Changing an antibody Fv against an HTH arsR-type domain-containing protein

The target is an HTH arsR-type domain-containing protein, whose residues carry no prefix: MPETEHGRIGADAVAASEDSMPDWIDVFALCADATRMKILIAMHAAPDSSVSQLAAATSLGANTVTQALATLYKAGVVDVRADGRYRRWILTHPDVHRLLHQMQAPHSALHPEHHEP

The starting Fv, numbered sequentially along its heavy (H:) and light (L:) chains: VH: EVQLVQSGAEVKKPGESLKISCKGSGYIFALHNIAWVRQMPGKGLEWMGMIFPVDGDTRYSPSFQGQVTISADKSITTAYLQWSSLKASDTAMYYCAREGFEDIIALDYWGQGTLVTVSS VL: DIVMTQTPLSSPVTLGQPASISCRSSQSLLNKDGDTLLSWLQQRPGQPPRLLIYKVSNRFSGVPDRFSGSGAGTDFTLKISRVEAEDVGVYYCMQGGQLPDTFGGGTKVEIK

Co-folded model of the target and the binder:
């Protein structure tokens, strides 16, 4: 049977995505964890959060939040600054930031409120 | 596990310089404050200062401001305490200690200490 | 600087009996984030200090439950419910509520 137009179009799309695919796989692997996702959602909504604030927002234990933040920091997804004895955490990964932005507006067409980005 | 390993004992004369080290392992070094604590012979503990290795933010006790320099090298997970000119009164045990995250915020792991003896 | 005053300076205790150590700060250790940064350290003879209690009453990992901390504001207590031979050493309170961090003068616990 001759090659289909759908098969050729699909193969071309896969080939065009090869350079960016490993980076996206890494992003999805980091986000494929309920604990990390809760923390990322809370951080996206409230930048400069402390461990205590993230623990409260996510209903997670402080040790669990600390371990997840260490993982995200090592992966280059979050950054941290000193605020006295406390640490303030911010999401710095552009692709993760964009994913979270899309997730927070899944019903924006149903919500007439106007939000500045 | 979390370990802080300090450099060995030092015997020095007044006026000499000295840099002692504290190597951390078993945790992400850059994310924890490292404090230096002095214990003079037969005396209690004195907080000298601390460093946050991520950005090098360093805070000193007023008693030690200008007397010592605290630094860190993230690439080798090591903190330092140094004197440009030692005095006999600097004879003491010096500890490094790690500060836990916000769930603890206390000196949770300690090095073994570095004995510094300064005498003519 | 926050002054930390410990009492007693020395606590000789009969083996198996309780010990109680007091620490008073010159001002409140409650910070703007709602934490009271008061910890207790133990230094056994010839050893570095080790953390026992953090944030007033939380036992650090591996610390026996005979150690307990309590208090608020400026008044804090470390209790050892039944002193064992391995509890001999000097105990320090430490505040992190305001820089510079400061220690109490220490309390020597010994078996009489």
């Amino acid at each position: 049977m001759p090659e289909t137009e759908h098969g050729r179009i699909g193969a071309d799309a896969v080939a065009a995505s090869e350079d960016s695919m490993p980076d996206w796989i890494d992003v999805f692997a980091l986000c494929a964890d309920a604990t990390r996702m809760k923390i990322l959602i809370a951080m996206h909504a409230a930048p400069d959060s402390s461990v205590s604030q993230l623990a409260a927002a996510t209903s997670l234990g402080a040790n669990t939040v600390t371990q997840a933040l260490a993982t995200l920091y090592k992966a280059g997804v979050v950054d941290v600054r000193a605020d006295g004895r406390y640490r303030r955490w911010i999401l710095t990964h552009p692709d993760v930031h964009r994913l979270l932005h899309q997730m927070q507006a899944p019903h924006s067409a149903l919500h007439p409120e106007h939000h500045e980005p | 596990e979390v370990q802080l390993v300090q450099s060995g004992a030092e015997v020095k004369k007044p006026g000499e310089s000295l840099k002692i080290s504290c190597k951390g392992s078993g945790y992400i070094f850059a994310l924890h404050n490292i404090a230096w604590v002095r214990q003079m012979p037969g005396k209690g503990l004195e907080w000298m200062g601390m460093i946050f290795p991520v950005d090098g933010d360093t805070r000193y006790s007023p008693s030690f401001q200008g007397q010592v320099t605290i630094s860190a090298d993230k690439s080798i997970t090591t903190a330092y305490l140094q004197w440009s000119s030692l005095k006999a009164s600097d004879t003491a045990m010096y500890y490094c200690a790690r500060e836990g995250f916000e769930d603890i915020i206390a000196l949770d792991y300690w090095g073994q200490g570095t004995l510094v003896t300064v005498s003519s | 600087d926050i002054v930390m005053t410990q009492t007693p300076l020395s606590s000789p205790v009969t083996l198996g009996q309780p010990a109680s150590i007091s620490c008073r700060s010159s001002q409140s250790l409650l910070n703007k984030d709602g934490d009271t940064l008061l910890s207790w350290l133990q230094q056994r003879p010839g050893q570095p200090p080790r953390l026992l209690i953090y944030k007033v009453s939380n036992r650090f990992s591996g610390v026996p439950d005979r150690f307990s901390g309590s208090g608020a504001g400026t008044d804090f207590t470390l209790k050892i419910s039944r002193v064992e031979a391995e509890d001999v050493g000097v105990y320090y309170c430490m505040q992190g509520g305001q820089l510079p961090d400061t220690f109490g003068g220490g309390t020597k616990v010994e078996i009489k």

All structures and effects on binding described here are computed predictions, not laboratory measurements.

1. The first mutant combines H:L31Y and L:D33T. In the starting design, H:L31 of CDR-H1 rests against A70, Y73 and W89, while L:D33 of CDR-L1 touches Y86 and forms a salt bridge with R88. The pair is expected to weaken binding, and the starting design stays. No reliable pose emerges, so the cause is uncertain. Tyrosine may crowd the space that leucine fills, or the lost charge may matter.

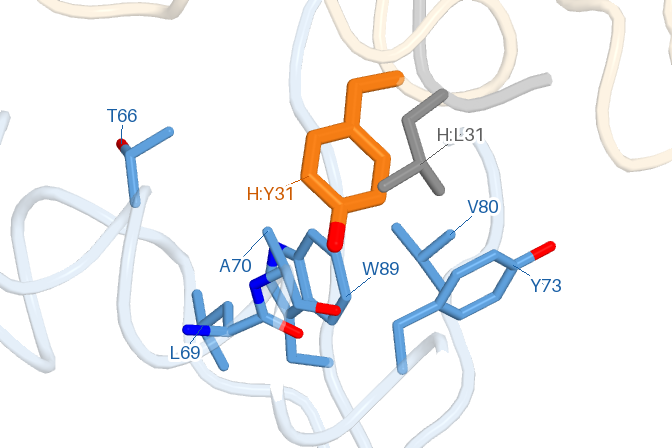
H:L31Y beside A70, Y73 and W89, with the old side chain gray, the new one orange and target residues blue. Each close-up shows one of several predicted models, with close polar atoms joined by dashes; the description keeps to bonds found in a majority of the models.

2. The next changes are H:E102T and L:L99F. H:E102 of CDR-H3 lies against S50, V51 and Y86 and hydrogen bonds to S52 and the backbone of V51, S52 and R87; L:L99 of CDR-L3 only grazes R85. Under these changes, predicted affinity hardly moves, and neither is kept. The threonine touches T66, the phenylalanine covers G84 and R85, and H:F101 reaches W89. New packing may offset the lost hydrogen bonds.

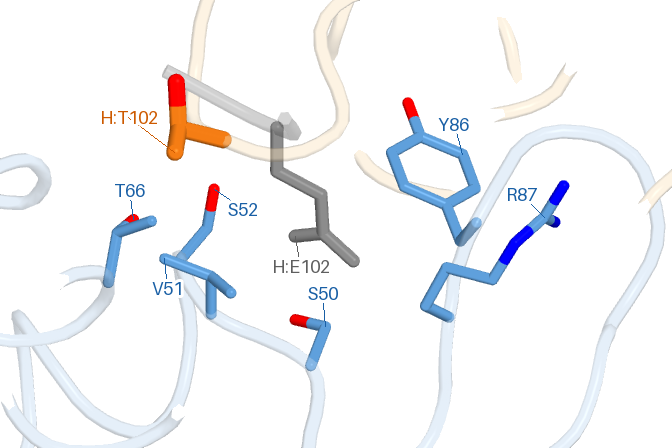
H:E102T with S50, V51, S52, T66, Y86 and R87.

3. H:V54W and L:D101W replace a CDR-H2 valine that touches V80 and a CDR-L3 aspartate that forms a salt bridge with R85. After these changes, the binder shows a large predicted loss in affinity relative to the starting design, which stands. The complex cannot be modelled with confidence. Excess bulk and the removal of a charge partner for R85 are both plausible causes.

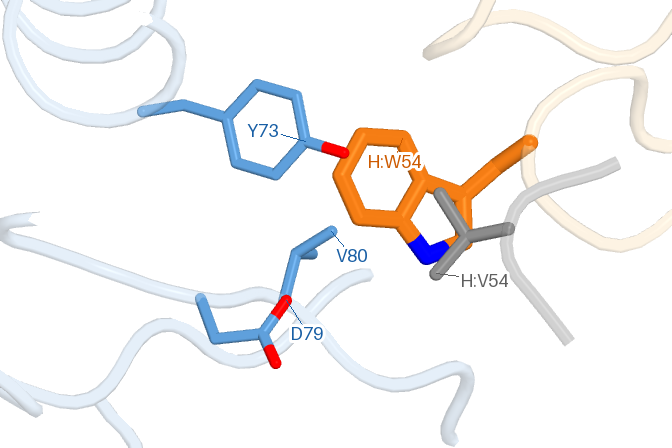
H:V54W with Y73, D79 and V80.

4. This mutant carries H:N33F and H:I105G. H:N33 of CDR-H1 hydrogen bonds to R87, and H:I105 of CDR-H3 leans on R85 and Y86. Here is what the pair does: it raises predicted affinity, and the mutant becomes the best design so far. H:F33 lies against A82, R85 and R87, while H:G105 makes no lasting contact. Elsewhere, H:I28 reaches Y73, H:F52 reaches R81 and the H:L31 backbone bonds to R87, although H:E102 lets go of Y86 and the V51 and S52 backbone. An aromatic ring suits the long stems and flat ends of arginines, which may explain the gain, but the glycine could also help by letting its loop resettle.

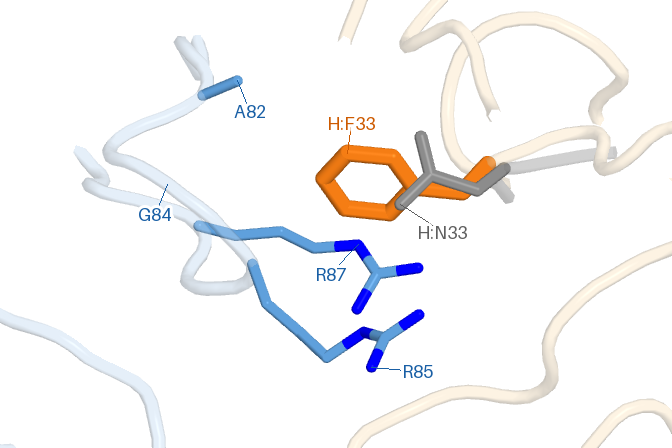
H:N33F with A82, G84, R85 and R87.

5. H:I28T puts a smaller, polar side chain where CDR-H1 meets the helical residues A70 and Y73. In predicted binding, it leaves the binder about on par with the best design so far, and it is not adopted. Threonine keeps Y73 but loses A70, and the L:K32 backbone gains a hydrogen bond to Y86. The full reach of isoleucine seems dispensable.

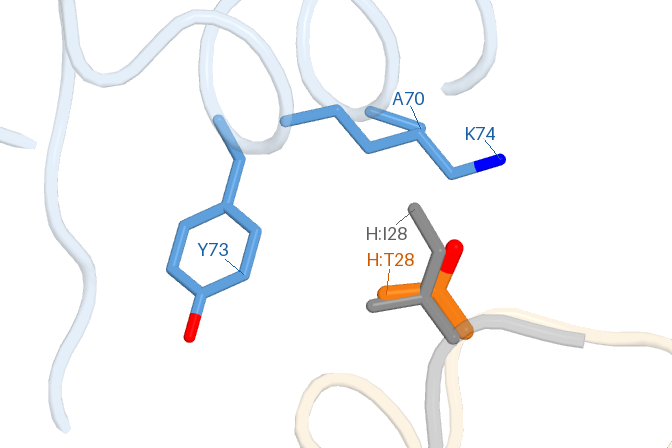
H:I28T with A70, Y73 and K74.

6. H:E102D shortens a glutamate that now touches V51 and forms a salt bridge with R87, and L:D101N neutralizes the aspartate paired with R85. With both changes, the binder is predicted to bind less strongly, so both are dropped. H:D102 retains V51 and R87, and the H:G100 backbone gains a bond to R87. However, L:N101 has no stable contact, and H:E99 stops packing against R85. A looser hold on R85 is a likely cause, though the shorter acid may contribute.

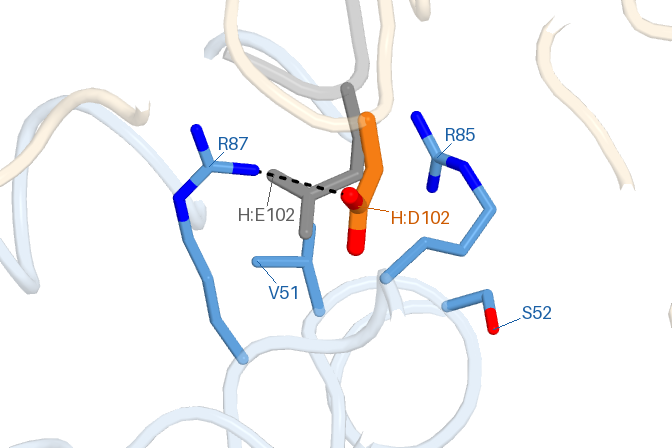
H:E102D with V51, S52, R85 and R87.

7. H:E102D now comes with H:D103E, swapping neighboring acids in CDR-H3. Beforehand, H:E102 engages V51 and R87, and H:D103 only brushes N63. The swap is expected to weaken binding and is not kept. H:D102 holds the salt bridge but loses V51. H:E103 touches A62 and hydrogen bonds to T66, and the backbones of H:E99 and H:G100 bond to R87. With these gains, the contacts do not readily explain the loss, although both mutants containing H:D102 fare worse.

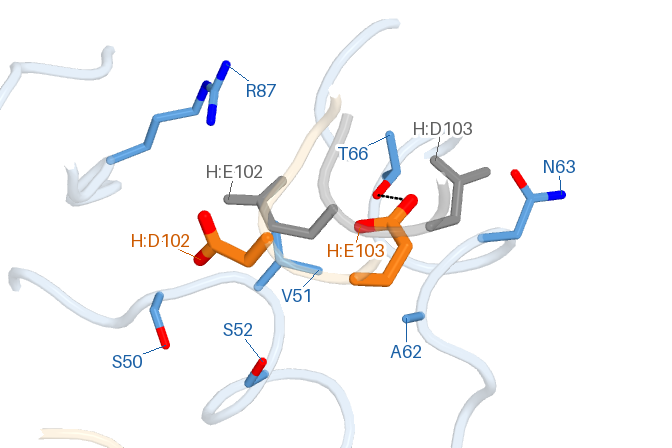
H:E102D and H:D103E with V51, A62, N63, T66 and R87.

8. H:L31G removes the side chain that sits among A70, Y73 and W89, at a residue whose backbone bonds to R87. Under this change, computed affinity moves downward, and leucine stays. The glycine only skims T66, and the pose shifts: H:I28 slides from A70 and Y73 to N63 and T66, H:F33 leaves A82, and H:F52 meets W89. Leucine appears to hold the binder in register by filling this hydrophobic patch.

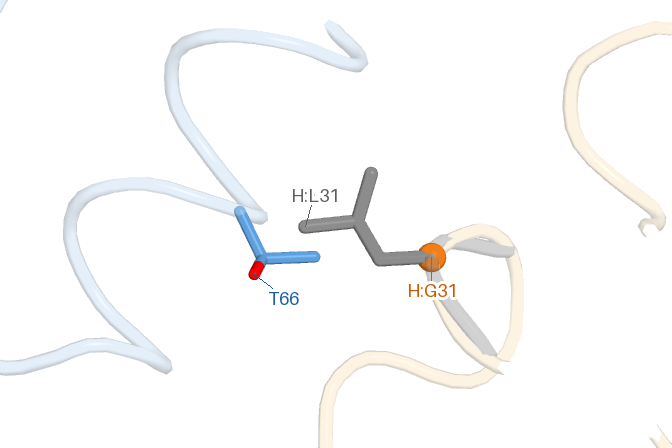
H:L31G with T66, the old binder laid onto the new pose.

9. H:G105P is paired with L:K32L. The glycine has no persistent contact, while L:K32 of CDR-L1 touches Y86 and holds its positive charge near R88. After these changes, the binder shows a predicted gain in affinity over the best design so far, and both are carried forward. L:L32 still touches Y86 and adds a backbone hydrogen bond to it, and the H:G100 backbone bonds to R87. H:P105 has no steady partner on the target. Leucine probably relieves charge repulsion and proline may stiffen CDR-H3, but their shares cannot be separated.

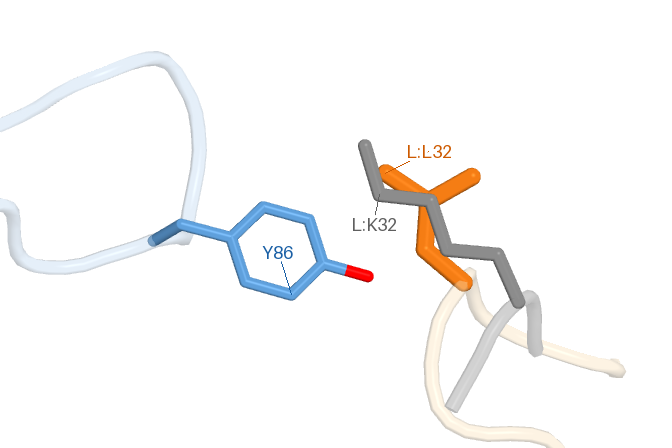
L:K32L with Y86.

10. This mutant has H:V54T and L:L32Y. The valine touches Y73 and V80, and the leucine meets Y86 through both packing and a backbone bond. Together the changes lower predicted affinity, and they are set aside. Threonine keeps only V80, and tyrosine rests on Y86 without the backbone bond. That missing bond, or a hydroxyl placed beside nonpolar V80, could account for the loss.

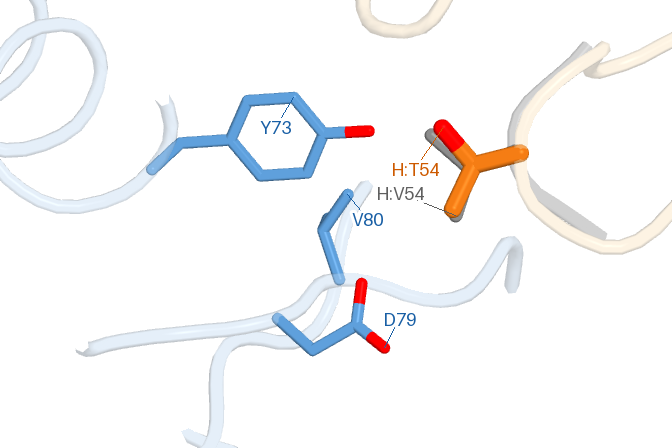
H:V54T with Y73, D79 and V80.

11. H:H32F alters a CDR-H1 histidine that scarcely reaches R87. In modelled binding, it makes the binder roughly equal to the best design so far, and histidine is retained. Phenylalanine is just as marginal against R87. H:F101 gains W89 and H:D103 gains A62 and N63, while H:G100 loses its bond to R87. The position seems peripheral, and the shifts around it may cancel.

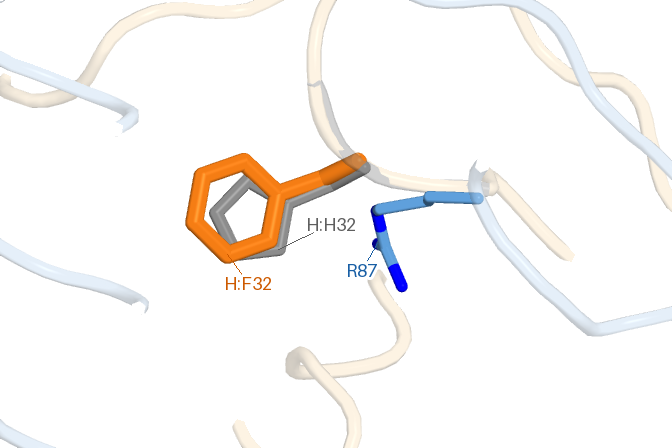
H:H32F with R87.

12. H:V54A trims the CDR-H2 side chain lying against Y73 and V80. With this change alone, the binder is predicted to bind more strongly, making it the best design so far. Alanine only grazes those residues, and H:F33 loses its contact with R87, so the contacts do not explain the gain. Perhaps the site is tight and a small residue eases strain. That would fit the poorer tryptophan and threonine mutants, though each carries a second change.

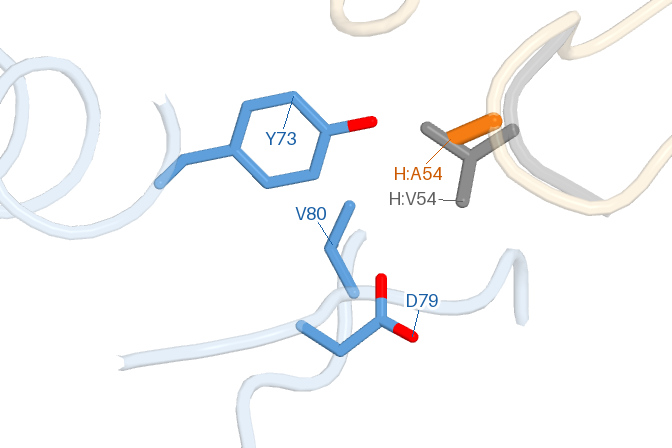
H:V54A with Y73, D79 and V80.

13. H:D55L replaces the adjacent aspartate, which touches R81 and hydrogen bonds to the backbone of A82 in a target strand. It is expected to weaken binding greatly, and aspartate stays. Leucine touches R81 and A82, but its side chain cannot hydrogen bond. H:F52 loses both of those residues, and H:F33 loses A82. The aspartate probably pins CDR-H2 to the strand and so positions the nearby rings.

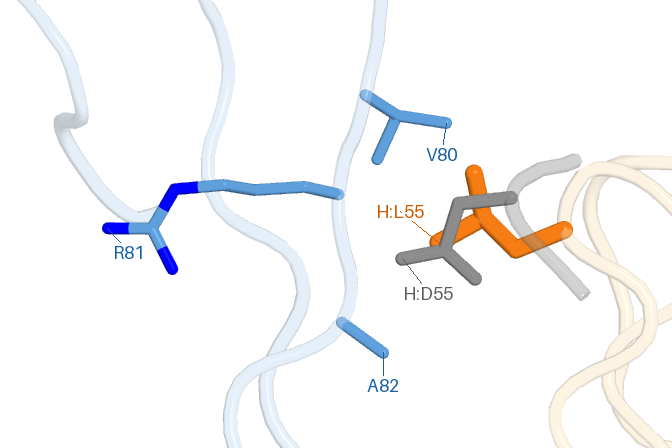
H:D55L with V80, R81 and A82.

14. H:F101Y and H:E102L alter CDR-H3, where the phenylalanine lies against T66 and R87 and the glutamate touches V51 and pairs with R87. Under these changes, predicted affinity moves sharply downward, and neither is kept. Tyrosine adds contact with V51 and a hydrogen bond to W89, leucine keeps V51, and H:F33 regains R87. Yet R87 loses both the salt bridge and its bond to H:G100. These polar losses may outweigh the added packing, but H:E102T is tolerated in mutant 2, so any need for the acid depends on context, and the tyrosine may share the blame.

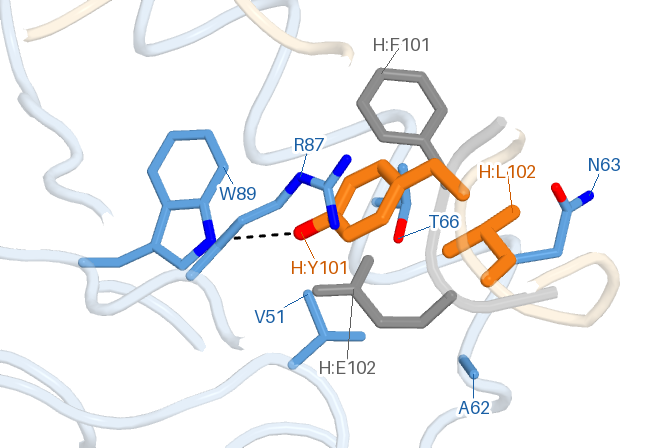
H:F101Y and H:E102L with V51, T66, R87 and W89.

15. L:L32Q puts a neutral, polar residue in place of the leucine that touches Y86 and bonds to it through the backbone. After this change, the binder shows near parity in predicted affinity with the best design so far, and leucine remains. Glutamine makes the same contacts, suggesting that this position does not need a strongly hydrophobic side chain.

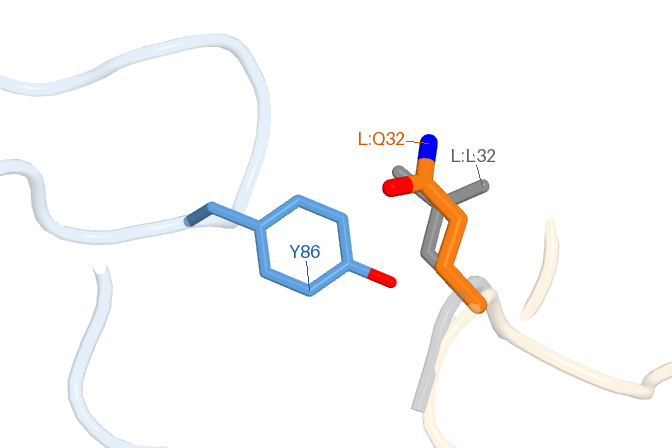
L:L32Q with Y86.

16. H:L31I and H:F33E both fall in CDR-H1. The leucine contacts A70, Y73 and W89 and bonds to R87 through its backbone; the phenylalanine covers A82 and R85. The pair lowers predicted affinity substantially and is discarded. Isoleucine keeps the packing but not the backbone bond. H:E33 forms a salt bridge with R87, while H:E102 loses its own and bonds to the V51 backbone. H:M50 and H:E99 stop packing against R85, although L:L99 now does so. The new acid may merely compete for R87 at the cost of a useful ring, but its effect is not isolated.

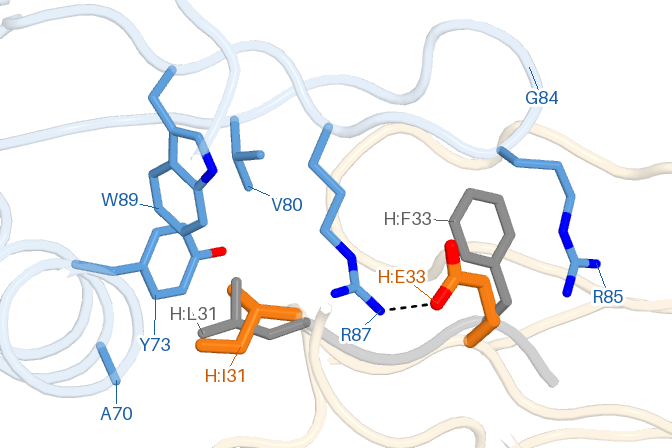
H:L31I and H:F33E with A70, Y73, R85, R87 and W89.

The best design overall is mutant 12, which carries H:N33F, H:V54A, H:I105P and L:K32L relative to the start. It is predicted to bind far better than the starting design, and its interface is modelled with confidence.

Its sequence is: VH: EVQLVQSGAEVKKPGESLKISCKGSGYIFALHFIAWVRQMPGKGLEWMGMIFPADGDTRYSPSFQGQVTISADKSITTAYLQWSSLKASDTAMYYCAREGFEDIPALDYWGQGTLVTVSS VL: DIVMTQTPLSSPVTLGQPASISCRSSQSLLNLDGDTLLSWLQQRPGQPPRLLIYKVSNRFSGVPDRFSGSGAGTDFTLKISRVEAEDVGVYYCMQGGQLPDTFGGGTKVEIK

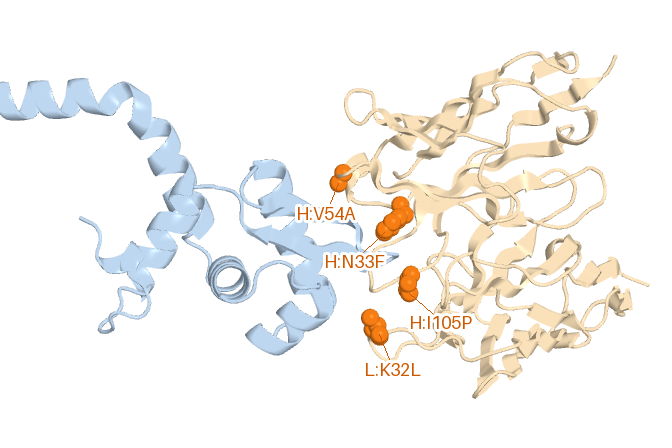
The whole final complex, with the target pale blue, the binder pale orange and side chains that differ from the start as orange spheres.

The predictions favor a binder that surrounds R85 and R87 with both acids and nonpolar surface. H:E99 and L:D101 pair with R85 and H:E102 pairs with R87, while H:F33 and H:M50 lie against R85, and H:F52 and H:F101 against R87. Single changes point most clearly to leucine at H:31 for the patch of A70, Y73 and W89, a hydrogen-bonding aspartate at H:55 for the A82 backbone, and a small residue at H:54. Paired changes lend less direct support to an aromatic ring at H:33, proline at H:105 and an uncharged residue at L:32, where leucine and glutamine serve about equally beside Y86. H:28 tolerates threonine, and H:32 tolerates phenylalanine.

The predictions disfavor stripping the side chain from H:31 or trading the H:D55 hydrogen bond for hydrophobic contact. More tentatively, they argue against bulk at H:54, an acid at H:33, a positive charge near R88, removing the charge of L:D101, and shortening or neutralizing H:E102 once it pairs with R87.